Student: The target is a sigma-70 family RNA polymerase sigma factor from Streptococcus suis: MIKRTEWLVERFDSDIKLKGLECQLNAVEATIELLDDTMKLVFELRWIHERTPEENAELTGTSLKSTQKRLERIIEIFADYWGWT

The starting antibody Fv, with heavy (HC) and light (LC) chains each numbered sequentially, is: VH: QVQLLESGGKLVKPGGSLRLSCAASGFTFSDYHMIWIRQAPGKGLEWISYIFPKSGSTIYADSLMGRFTISRDNAKNSLYLQMNSLRTEDTAVYYCARQKHVLGRRGPGFLVIDHWGQGTLVTVSS VL: DIVMTQSPLSLPVTPGEPASISCRSSQSASLFFGEDALEWYLQKPGQSPQLLIYLVSNRASGVPDRFSGSGSGTDFTLKISRVEAEDAGVYYCMQSFPYPSTFGGGTKVEIK

Predicted starting complex, target first:
Amino acid sequence: MIKRTEWLVERFDSDIKLKGLECQLNAVEATIELLDDTMKLVFELRWIHERTPEENAELTGTSLKSTQKRLERIIEIFADYWGWT
Amino acid sequence: QVQLLESGGKLVKPGGSLRLSCAASGFTFSDYHMIWIRQAPGKGLEWISYIFPKSGSTIYADSLMGRFTISRDNAKNSLYLQMNSLRTEDTAVYYCARQKHVLGRRGPGFLVIDHWGQGTLVTVSS
Amino acid sequence: DIVMTQSPLSLPVTPGEPASISCRSSQSASLFFGEDALEWYLQKPGQSPQLLIYLVSNRASGVPDRFSGSGSGTDFTLKISRVEAEDAGVYYCMQSFPYPSTFGGGTKVEIK
């Protein structure tokens, strides 16, 4: 069985790609506006430019642990805003 | 003082191979993103390859992928470019460069090239 | 790949006069937090390039106030308010992200 955290991550990755492809940019843009500027950059690098968490950490000049926490927080913000939890 | 010193440029025949080196000093090399950039005689600058400081992930200009390999040795403070199947079009001065994180006006900023080496000349000719 | 187009290709300038260099990108290089990954470099004769401006408008350390950068989206400008003899060289704009990074073709500034 997929753990709850893994299921949420997989759904987020799939849903972001689907909404981008189907021109649901307004919903994504509205949620991006809830992120601070550092989280916006982390989001863009991870899901728009498909950089790994390790590359994201190096591109942002922060630790991998910090980057992973931000990635989790971004997913939580999207899940809350979109009513997944 | 930050220094980047390229070496290994020489005359090579088409189809040959050559390895360039860049010796770094005056900074913690293992913390910095490193780049090779080239400039053909009388021409502009061309970004060719990039290597991440710790993960070692690499990125290449599309036209050069497969012939050139960037690498680094953080213990020796050195950056390398292995060039294979050389062509006359590869004749250029090759620069090693580093990127530094800079802050933006209102945001987290990004990476910028803040230092370039002196360059080393590679000539590919019959 | 993003294509960076500079104009003019050559710019003869009388000392003390202003200069303006244009750089256009084939597509936007904007980051979501509202900044563009766009830099300007100067290559003086016989030298390696040096950083002048980063993230469109920030002067690098030691760069005089006479240099300024502006623009957004796809259109960017470097201005020199009063050109000095030491400003001669080739100016390059560079889009640093997304990868691959790309340079403009260069603008040669010559002192008349």
């Amino acid at each position: 069985m997929i753990k709850r955290t893994e299921w949420l991550v997989e759904r987020f990755d799939s849903d972001i790609k689907l909404k981008g492809l189907e021109c649901q940019l307004n919903a994504v843009e509205a949620t991006i506006e809830l992120l601070d500027d550092t989280m916006k950059l982390v989001f863009e690098l991870r899901w728009i430019h498909e950089r790994t968490p390790e590359e994201n950490a190096e591109l942002t000049g922060t630790s991998l642990k910090s980057t992973q926490k931000r990635l989790e927080r971004i997913i939580e913000i999207f899940a809350d805003y979109w009513g997944w939890t | 003082q930050v220094q980047l010193l390229e070496s290994g440029g020489k005359l090579v025949k088409p189809g040959g191979s050559l390895r360039l080196s860049c010796a770094a000093s005056g900074f913690t090399f293992s913390d910095y993103h490193m780049i090779w950039i080239r400039q053909a005689p009388g021409k502009g600058l061309e970004w060719i390859s990039y290597i991440f400081p710790k993960s070692g992930s690499t990125i290449y200009a599309d036209s050069l992928m497969g012939r050139f390999t960037i690498s680094r040795d953080n213990a020796k403070n050195s950056l390398y470019l292995q060039m294979n199947s050389l062509r006359t079009e590869d004749t250029a001065v090759y620069y090693c460069a580093r990127q530094k994180h800079v802050l933006g006006r209102r945001g987290p900023g990004f990476l910028v090239i803040d230092h370039w080496g002196q360059g080393t000349l590679v000539t590919v000719s019959s | 790949d993003i294509v960076m187009t500079q104009s003019p290709l050559s710019l003869p300038v009388t000392p003390g006069e202003p200069a303006s260099i244009s750089c256009r990108s084939s597509q936007s290089a904007s980051l979501f937090f509202g900044e563009d990954a766009l830099e300007w470099y100067l290559q003086k004769p016989g030298q390696s390039p040096q950083l002048l401006i980063y993230l469109v408008s920030n002067r690098a350390s030691g760069v005089p106030d006479r240099f300024s950068g502006s623009g957004s989206g796809t259109d960017f400008t470097l201005k020199i308010s009063r050109v000095e003899a030491e400003d001669a060289g080739v100016y390059y704009c560079m889009q640093s992200f997304p990868y691959p990074s790309t340079f403009g073709g260069g603008t040669k500034v010559e002192i008349k």

Tutor: Every structure and effect here is a computed prediction, with no experimental confirmation.

Student: Is HC S55W/HC P108Y/LC F32Y harmful or helpful to the complex?

Tutor: Very harmful, the prediction says. Originally, HC Ser55 hydrogen-bonds to target Glu58, HC Pro108 rests on target Asp37, Thr38 and Leu41, and LC Phe32 lies against target Ile32, Phe43, Glu44 and Ile48. Added bulk may crowd these sites, but the mutant has no reliable placement to inspect.

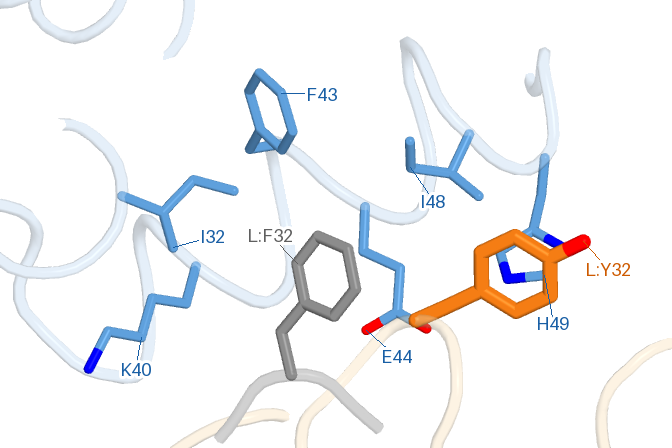
LC F32Y, overlaid on the earlier pose near target Ile32, Phe43, Glu44 and Ile48, with the old side chain gray, the new one orange and target residues blue. These views use one predicted model apiece and draw its polar contacts as dashes; the text counts only contacts that most of the models share.

Student: Would dropping HC R105E/LC Y99E from the panel mean missing a better binder?

Tutor: No, predicted binding declines. HC Arg105 has no stable contact to lose, while LC Tyr99 leans on target Leu59. Both edits add negative charge against an acid-rich site, but the pose is too uncertain to blame either one.

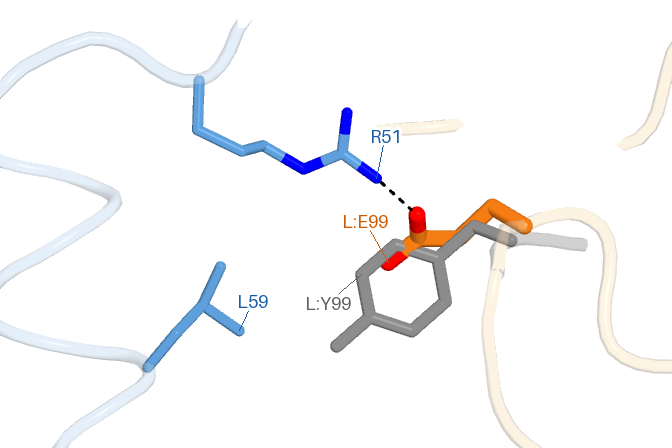
LC Y99E with target Arg51 and Leu59.

Student: Is binding enhanced by LC L31P/LC F33V?

Tutor: No, it is predicted to diminish, and the pose is unreliable. In CDR-L1, Leu31 only grazes target Glu44, but Phe33 covers target Asp37 and Leu41. Valine may fall short of them, and proline may distort the loop.

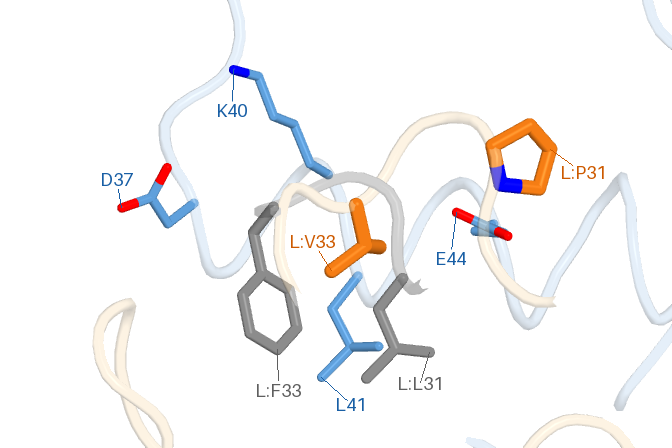
LC L31P/LC F33V with target Asp37, Lys40, Leu41 and Glu44.

Student: Does HC Y50T/HC F110A gain or lose affinity compared with the starting design?

Tutor: It loses predicted affinity. HC Tyr50 brushes target Leu59, and HC Phe110 lies across target Leu41 and Leu59. Removing both rings plausibly leaves those leucines less covered, though no dependable pose confirms it.

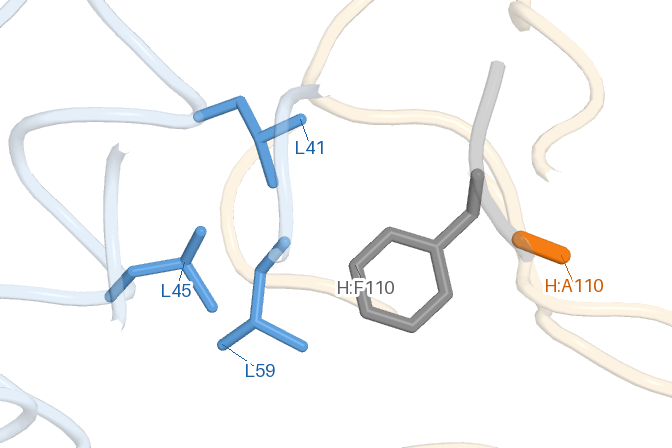
HC F110A, overlaid on the earlier pose, with target Leu41, Leu45 and Leu59.

Student: Does HC H33F/HC G109K/LC Y99E sacrifice binding strength?

Tutor: No, predicted strength improves, making this the current lead. HC Phe33 gives up histidine's hydrogen bond to the target Glu58 backbone but still sits against Glu58 and Leu59. HC Lys109 skims target Leu41 and Leu59 through Gly61, where glycine only brushed Leu41. LC Glu99 trades contact with Leu59 for a salt bridge to target Arg51. Elsewhere, HC Arg106 reaches target Asp37, while HC Phe110 and Leu111 leave Leu59.

The salt bridge is an appealing explanation, but Y99E also appeared in a weaker mutant, so its effect cannot be separated from its companions'.

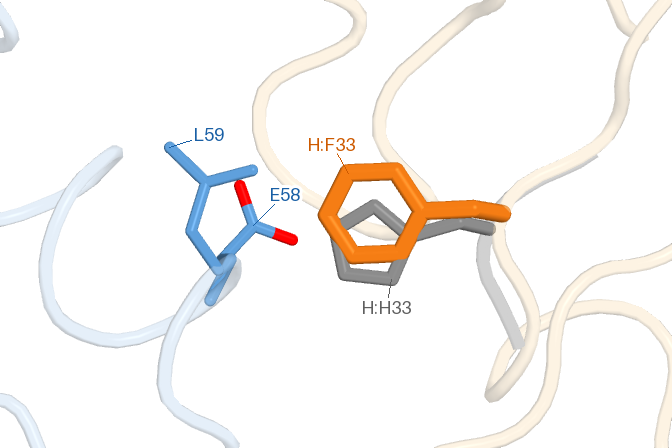
HC H33F with target Glu58 and Leu59.

Student: Does HC S55T/LC F32L weaken binding?

Tutor: No, it is predicted to strengthen it, and both edits join the lead. HC Thr55 keeps serine's hydrogen bonds to target Glu58 and adds contact with target Glu54, probably through its extra methyl group. LC Leu32 loses target Ile48 but retains Ile32, Phe43 and Glu44, including its backbone hydrogen bond to Glu44. Each preserves the old chemistry in a new shape, and either could supply the gain.

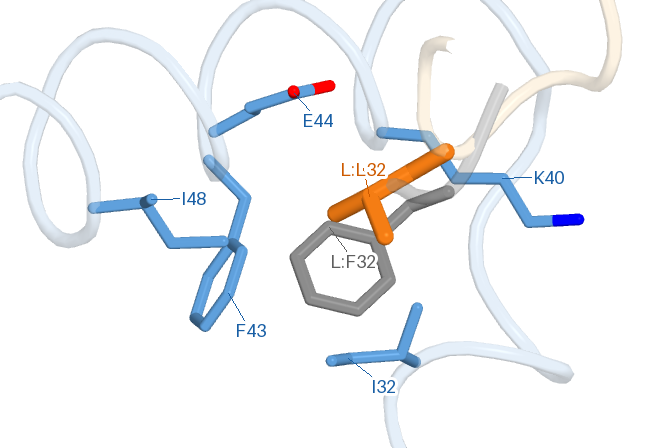
LC F32L with target Ile32, Phe43, Glu44 and Ile48.

Student: Is LC L31H/LC F97G harmful or helpful?

Tutor: Harmful, in the model. LC His31 improves on leucine's glancing contact, lying against target Leu41 and Glu44 and hydrogen-bonding to the latter. But LC Gly97 loses phenylalanine's hold on target Leu45 and His49, and neighboring LC Pro98 also leaves His49. The lost packing seems to outweigh the new bond.

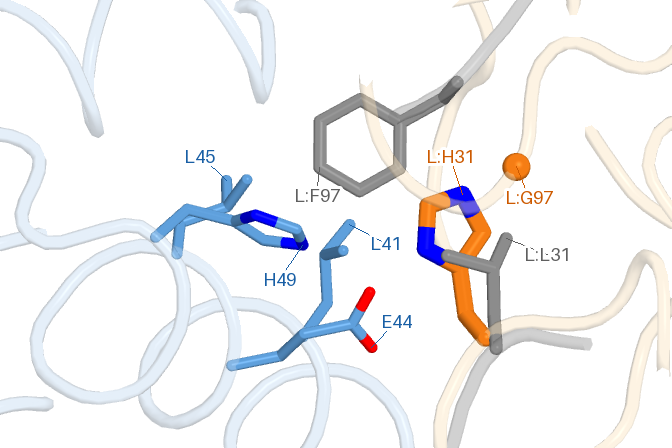
LC L31H/LC F97G with target Leu41, Glu44, Leu45 and His49.

Student: If I drop LC L32F/LC F97G, do I miss a better binder?

Tutor: No, predicted binding declines sharply. LC positions 97 and 98 lose the same contacts again. The restored LC Phe32 now rests only on target Glu44, without leucine's contacts to Ile32 and Phe43 or its backbone hydrogen bond. Phenylalanine reached all of these in the starting design, so its poor fit here may depend on the other changes.

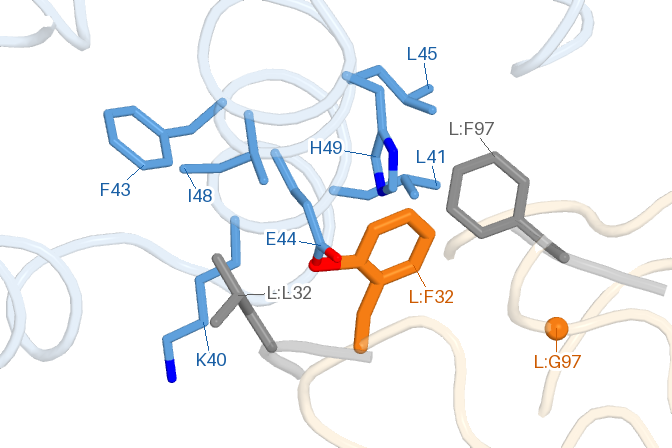
LC L32F/LC F97G with target Leu41, Phe43, Glu44, Leu45 and His49.

Student: Does HC Y50L/LC P100E enhance binding?

Tutor: Yes, predicted binding is enhanced, and this becomes the current lead. HC Tyr50 only grazed target Leu59, and neither HC Leu50 nor LC position 100, before or after, steadily touches the target. The changes show up nearby: LC Phe97 exchanges target His49 for Leu41, LC Pro98 gains target Leu45, and LC Glu99 hydrogen-bonds to His49. The edits may help CDR-L3 settle, but their own contacts do not explain the gain.

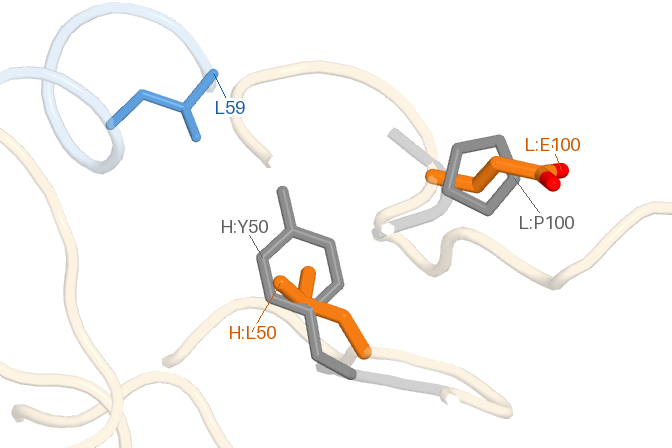
HC Y50L/LC P100E with target Leu59.

Student: Explain whether HC F33Y/HC S57N gains or loses affinity against the current lead.

Tutor: It loses a great deal of predicted affinity. In the lead, HC Phe33 sits against target Glu58 and Leu59, and HC Ser57 hydrogen-bonds to target Glu55. An added hydroxyl or a larger amide might not fit against this helix, but the mutant's pose is too doubtful to tell.

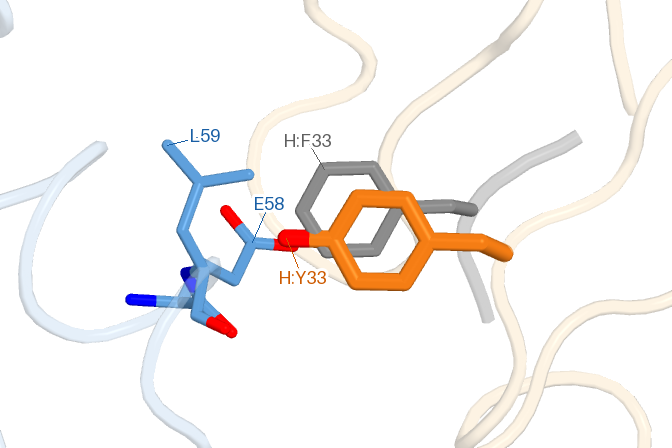
HC F33Y with target Glu58 and Leu59.

Student: Does HC T55R/HC K109R sacrifice binding strength?

Tutor: Yes, heavily, by the prediction. HC Arg55 keeps contact with target Glu54 but loses threonine's hydrogen bonds to Glu58, and forms no salt bridge despite the surrounding glutamates. HC Arg109 hydrogen-bonds to the target Gly61 backbone, which lysine only skimmed, yet that does not rescue the mutant. At HC position 55, a short hydroxyl-bearing side chain seems more useful than opposite charge.

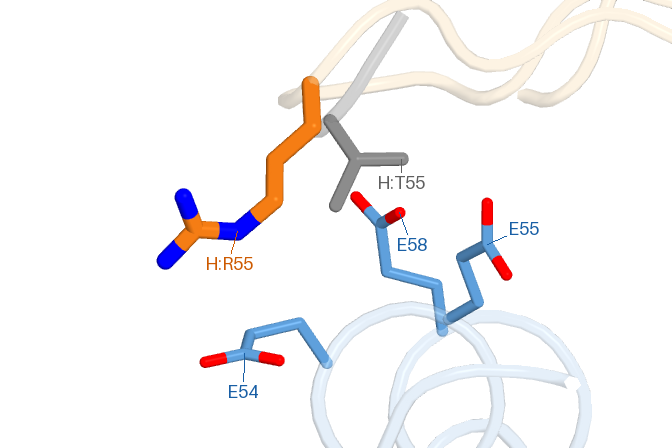
HC T55R with target Glu54, Glu55 and Glu58.

Student: Does HC L111V/LC F97L weaken binding?

Tutor: Yes, it is expected to. In the lead, HC Leu111 is back against target Leu59, which the shorter valine hardly reaches. LC Phe97 spans target Leu41, Leu45 and Leu59, whereas leucine holds none of them steadily. HC His101 also loses packing against target Leu59 and Thr60. Both replacements are hydrophobic, so reach and shape probably matter too.

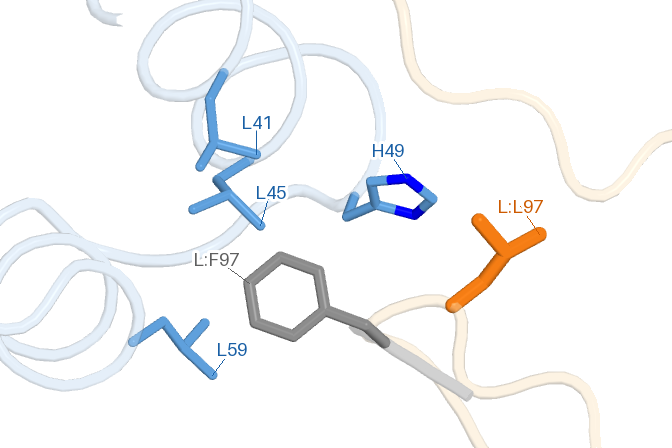
LC F97L with target Leu41, Leu45, His49 and Leu59.

Student: Is HC K109G/LC L32F/LC F97G harmful or helpful?

Tutor: The prediction is strongly harmful. HC Gly109 loses lysine's light touch on target Thr60 and Gly61, and LC Gly97 abandons the target leucines. LC Phe32 keeps its backbone bond to target Glu44 but shifts onto Leu41, leaving the Ile32, Phe43 and Ile48 patch that leucine covers in the lead. HC Arg106 also loses its salt bridge to target Asp37. With losses so widespread, no single edit can be blamed.

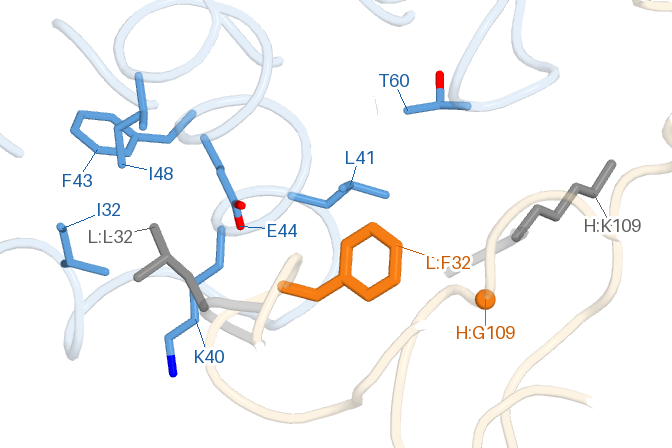
LC L32F/HC K109G with target Ile32, Leu41, Phe43, Glu44, Ile48 and Thr60.

Student: Would leaving out HC S57D/LC F97I cost me a better binder?

Tutor: No, predicted binding falls steeply. HC Ser57 hydrogen-bonds to target Glu55, whereas aspartate loses that bond and puts a negative charge beside it, which should repel. LC Ile97 also fails to keep phenylalanine's contacts with the target leucines. Both probably contribute.

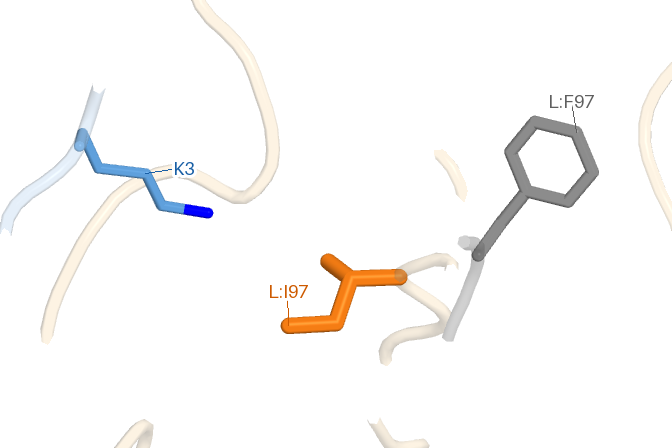
LC F97I, with the old binder overlaid on the new pose and target Lys3 drawn.

Student: Is binding enhanced by HC R106G/LC F97Y?

Tutor: No, the model has it diminished. HC Gly106 merely brushes target Asp37, where arginine packed and formed a salt bridge. LC Tyr97 keeps an aromatic ring yet makes no lasting contact. Its hydroxyl may be unwelcome among the target leucines, though the lost salt bridge could also account for the decline.

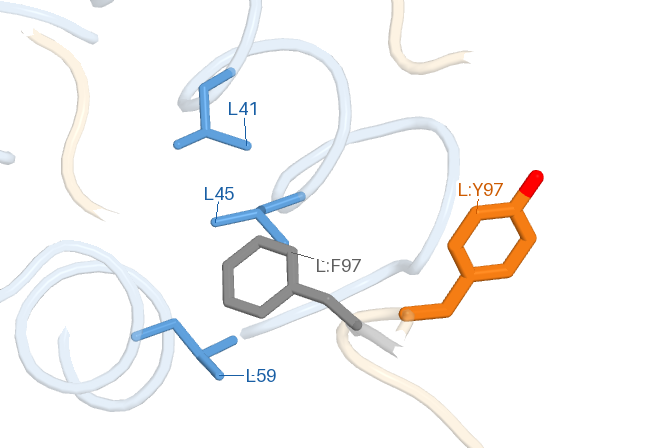
LC F97Y with target Leu41, Leu45 and Leu59.

Student: Does HC H101S/LC F97I gain or lose affinity against the current lead?

Tutor: It loses predicted affinity by a wide margin, with no trustworthy pose. HC His101 hydrogen-bonds to the target backbone at Glu58, Leu59 and Gly61, where the helix gives way to a loop. Serine is probably too short to do the same, and isoleucine again removes the ring at LC position 97.

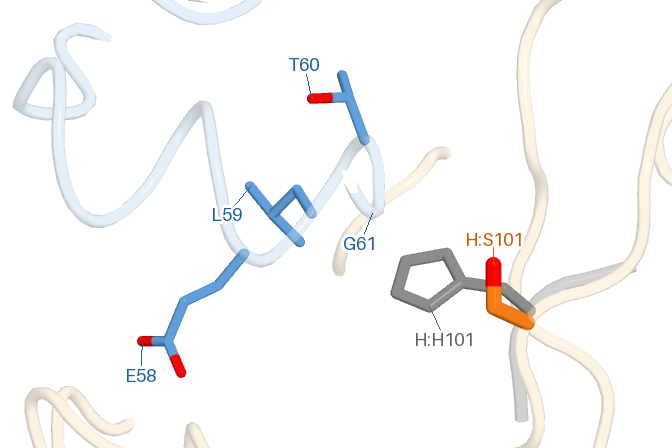
HC H101S with target Glu58, Leu59, Thr60 and Gly61.

Student: Which design is best overall?

Tutor: The current lead, carrying HC H33F/HC Y50L/HC S55T/HC G109K/LC F32L/LC Y99E/LC P100E. It is predicted to bind far better than the start, with a confidently modelled interface. Its sequence is: VH: QVQLLESGGKLVKPGGSLRLSCAASGFTFSDYFMIWIRQAPGKGLEWISLIFPKTGSTIYADSLMGRFTISRDNAKNSLYLQMNSLRTEDTAVYYCARQKHVLGRRGPKFLVIDHWGQGTLVTVSS VL: DIVMTQSPLSLPVTPGEPASISCRSSQSASLLFGEDALEWYLQKPGQSPQLLIYLVSNRASGVPDRFSGSGSGTDFTLKISRVEAEDAGVYYCMQSFPEESTFGGGTKVEIK

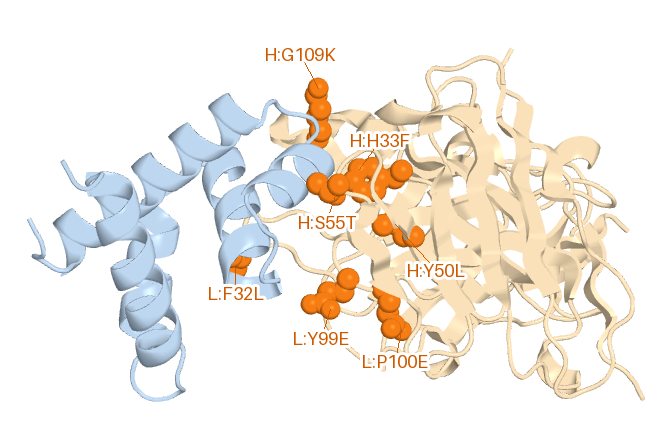
The final complex, with the target pale blue, the binder pale orange and side chains that differ from the start as orange spheres.

Student: So what does this target want from a binder?

Tutor: The predictions favor hydrophobic cover for its exposed helical surface. LC Phe97 spans target Leu41, Leu45 and Leu59, helped by LC Phe33 on Leu41 and by HC Phe33, Phe52 and Leu111 on Leu59. LC Leu32 suits the patch formed by target Ile32, Phe43 and Ile48.

Around these, they favor well-placed polar groups: small hydroxyl side chains at HC 55 and 57 for target Glu58 and Glu55, HC His101 for the backbone at the helix end, HC Arg106 for target Asp37, and LC Glu99 near target His49 and Arg51.

They disfavor bulk at HC 55, negative charge at HC 57, shrinking the side chains that cover the leucines, and replacing LC Phe97, since every mutant that did so fared worse. Because the edits always came in combination, these preferences remain inferences.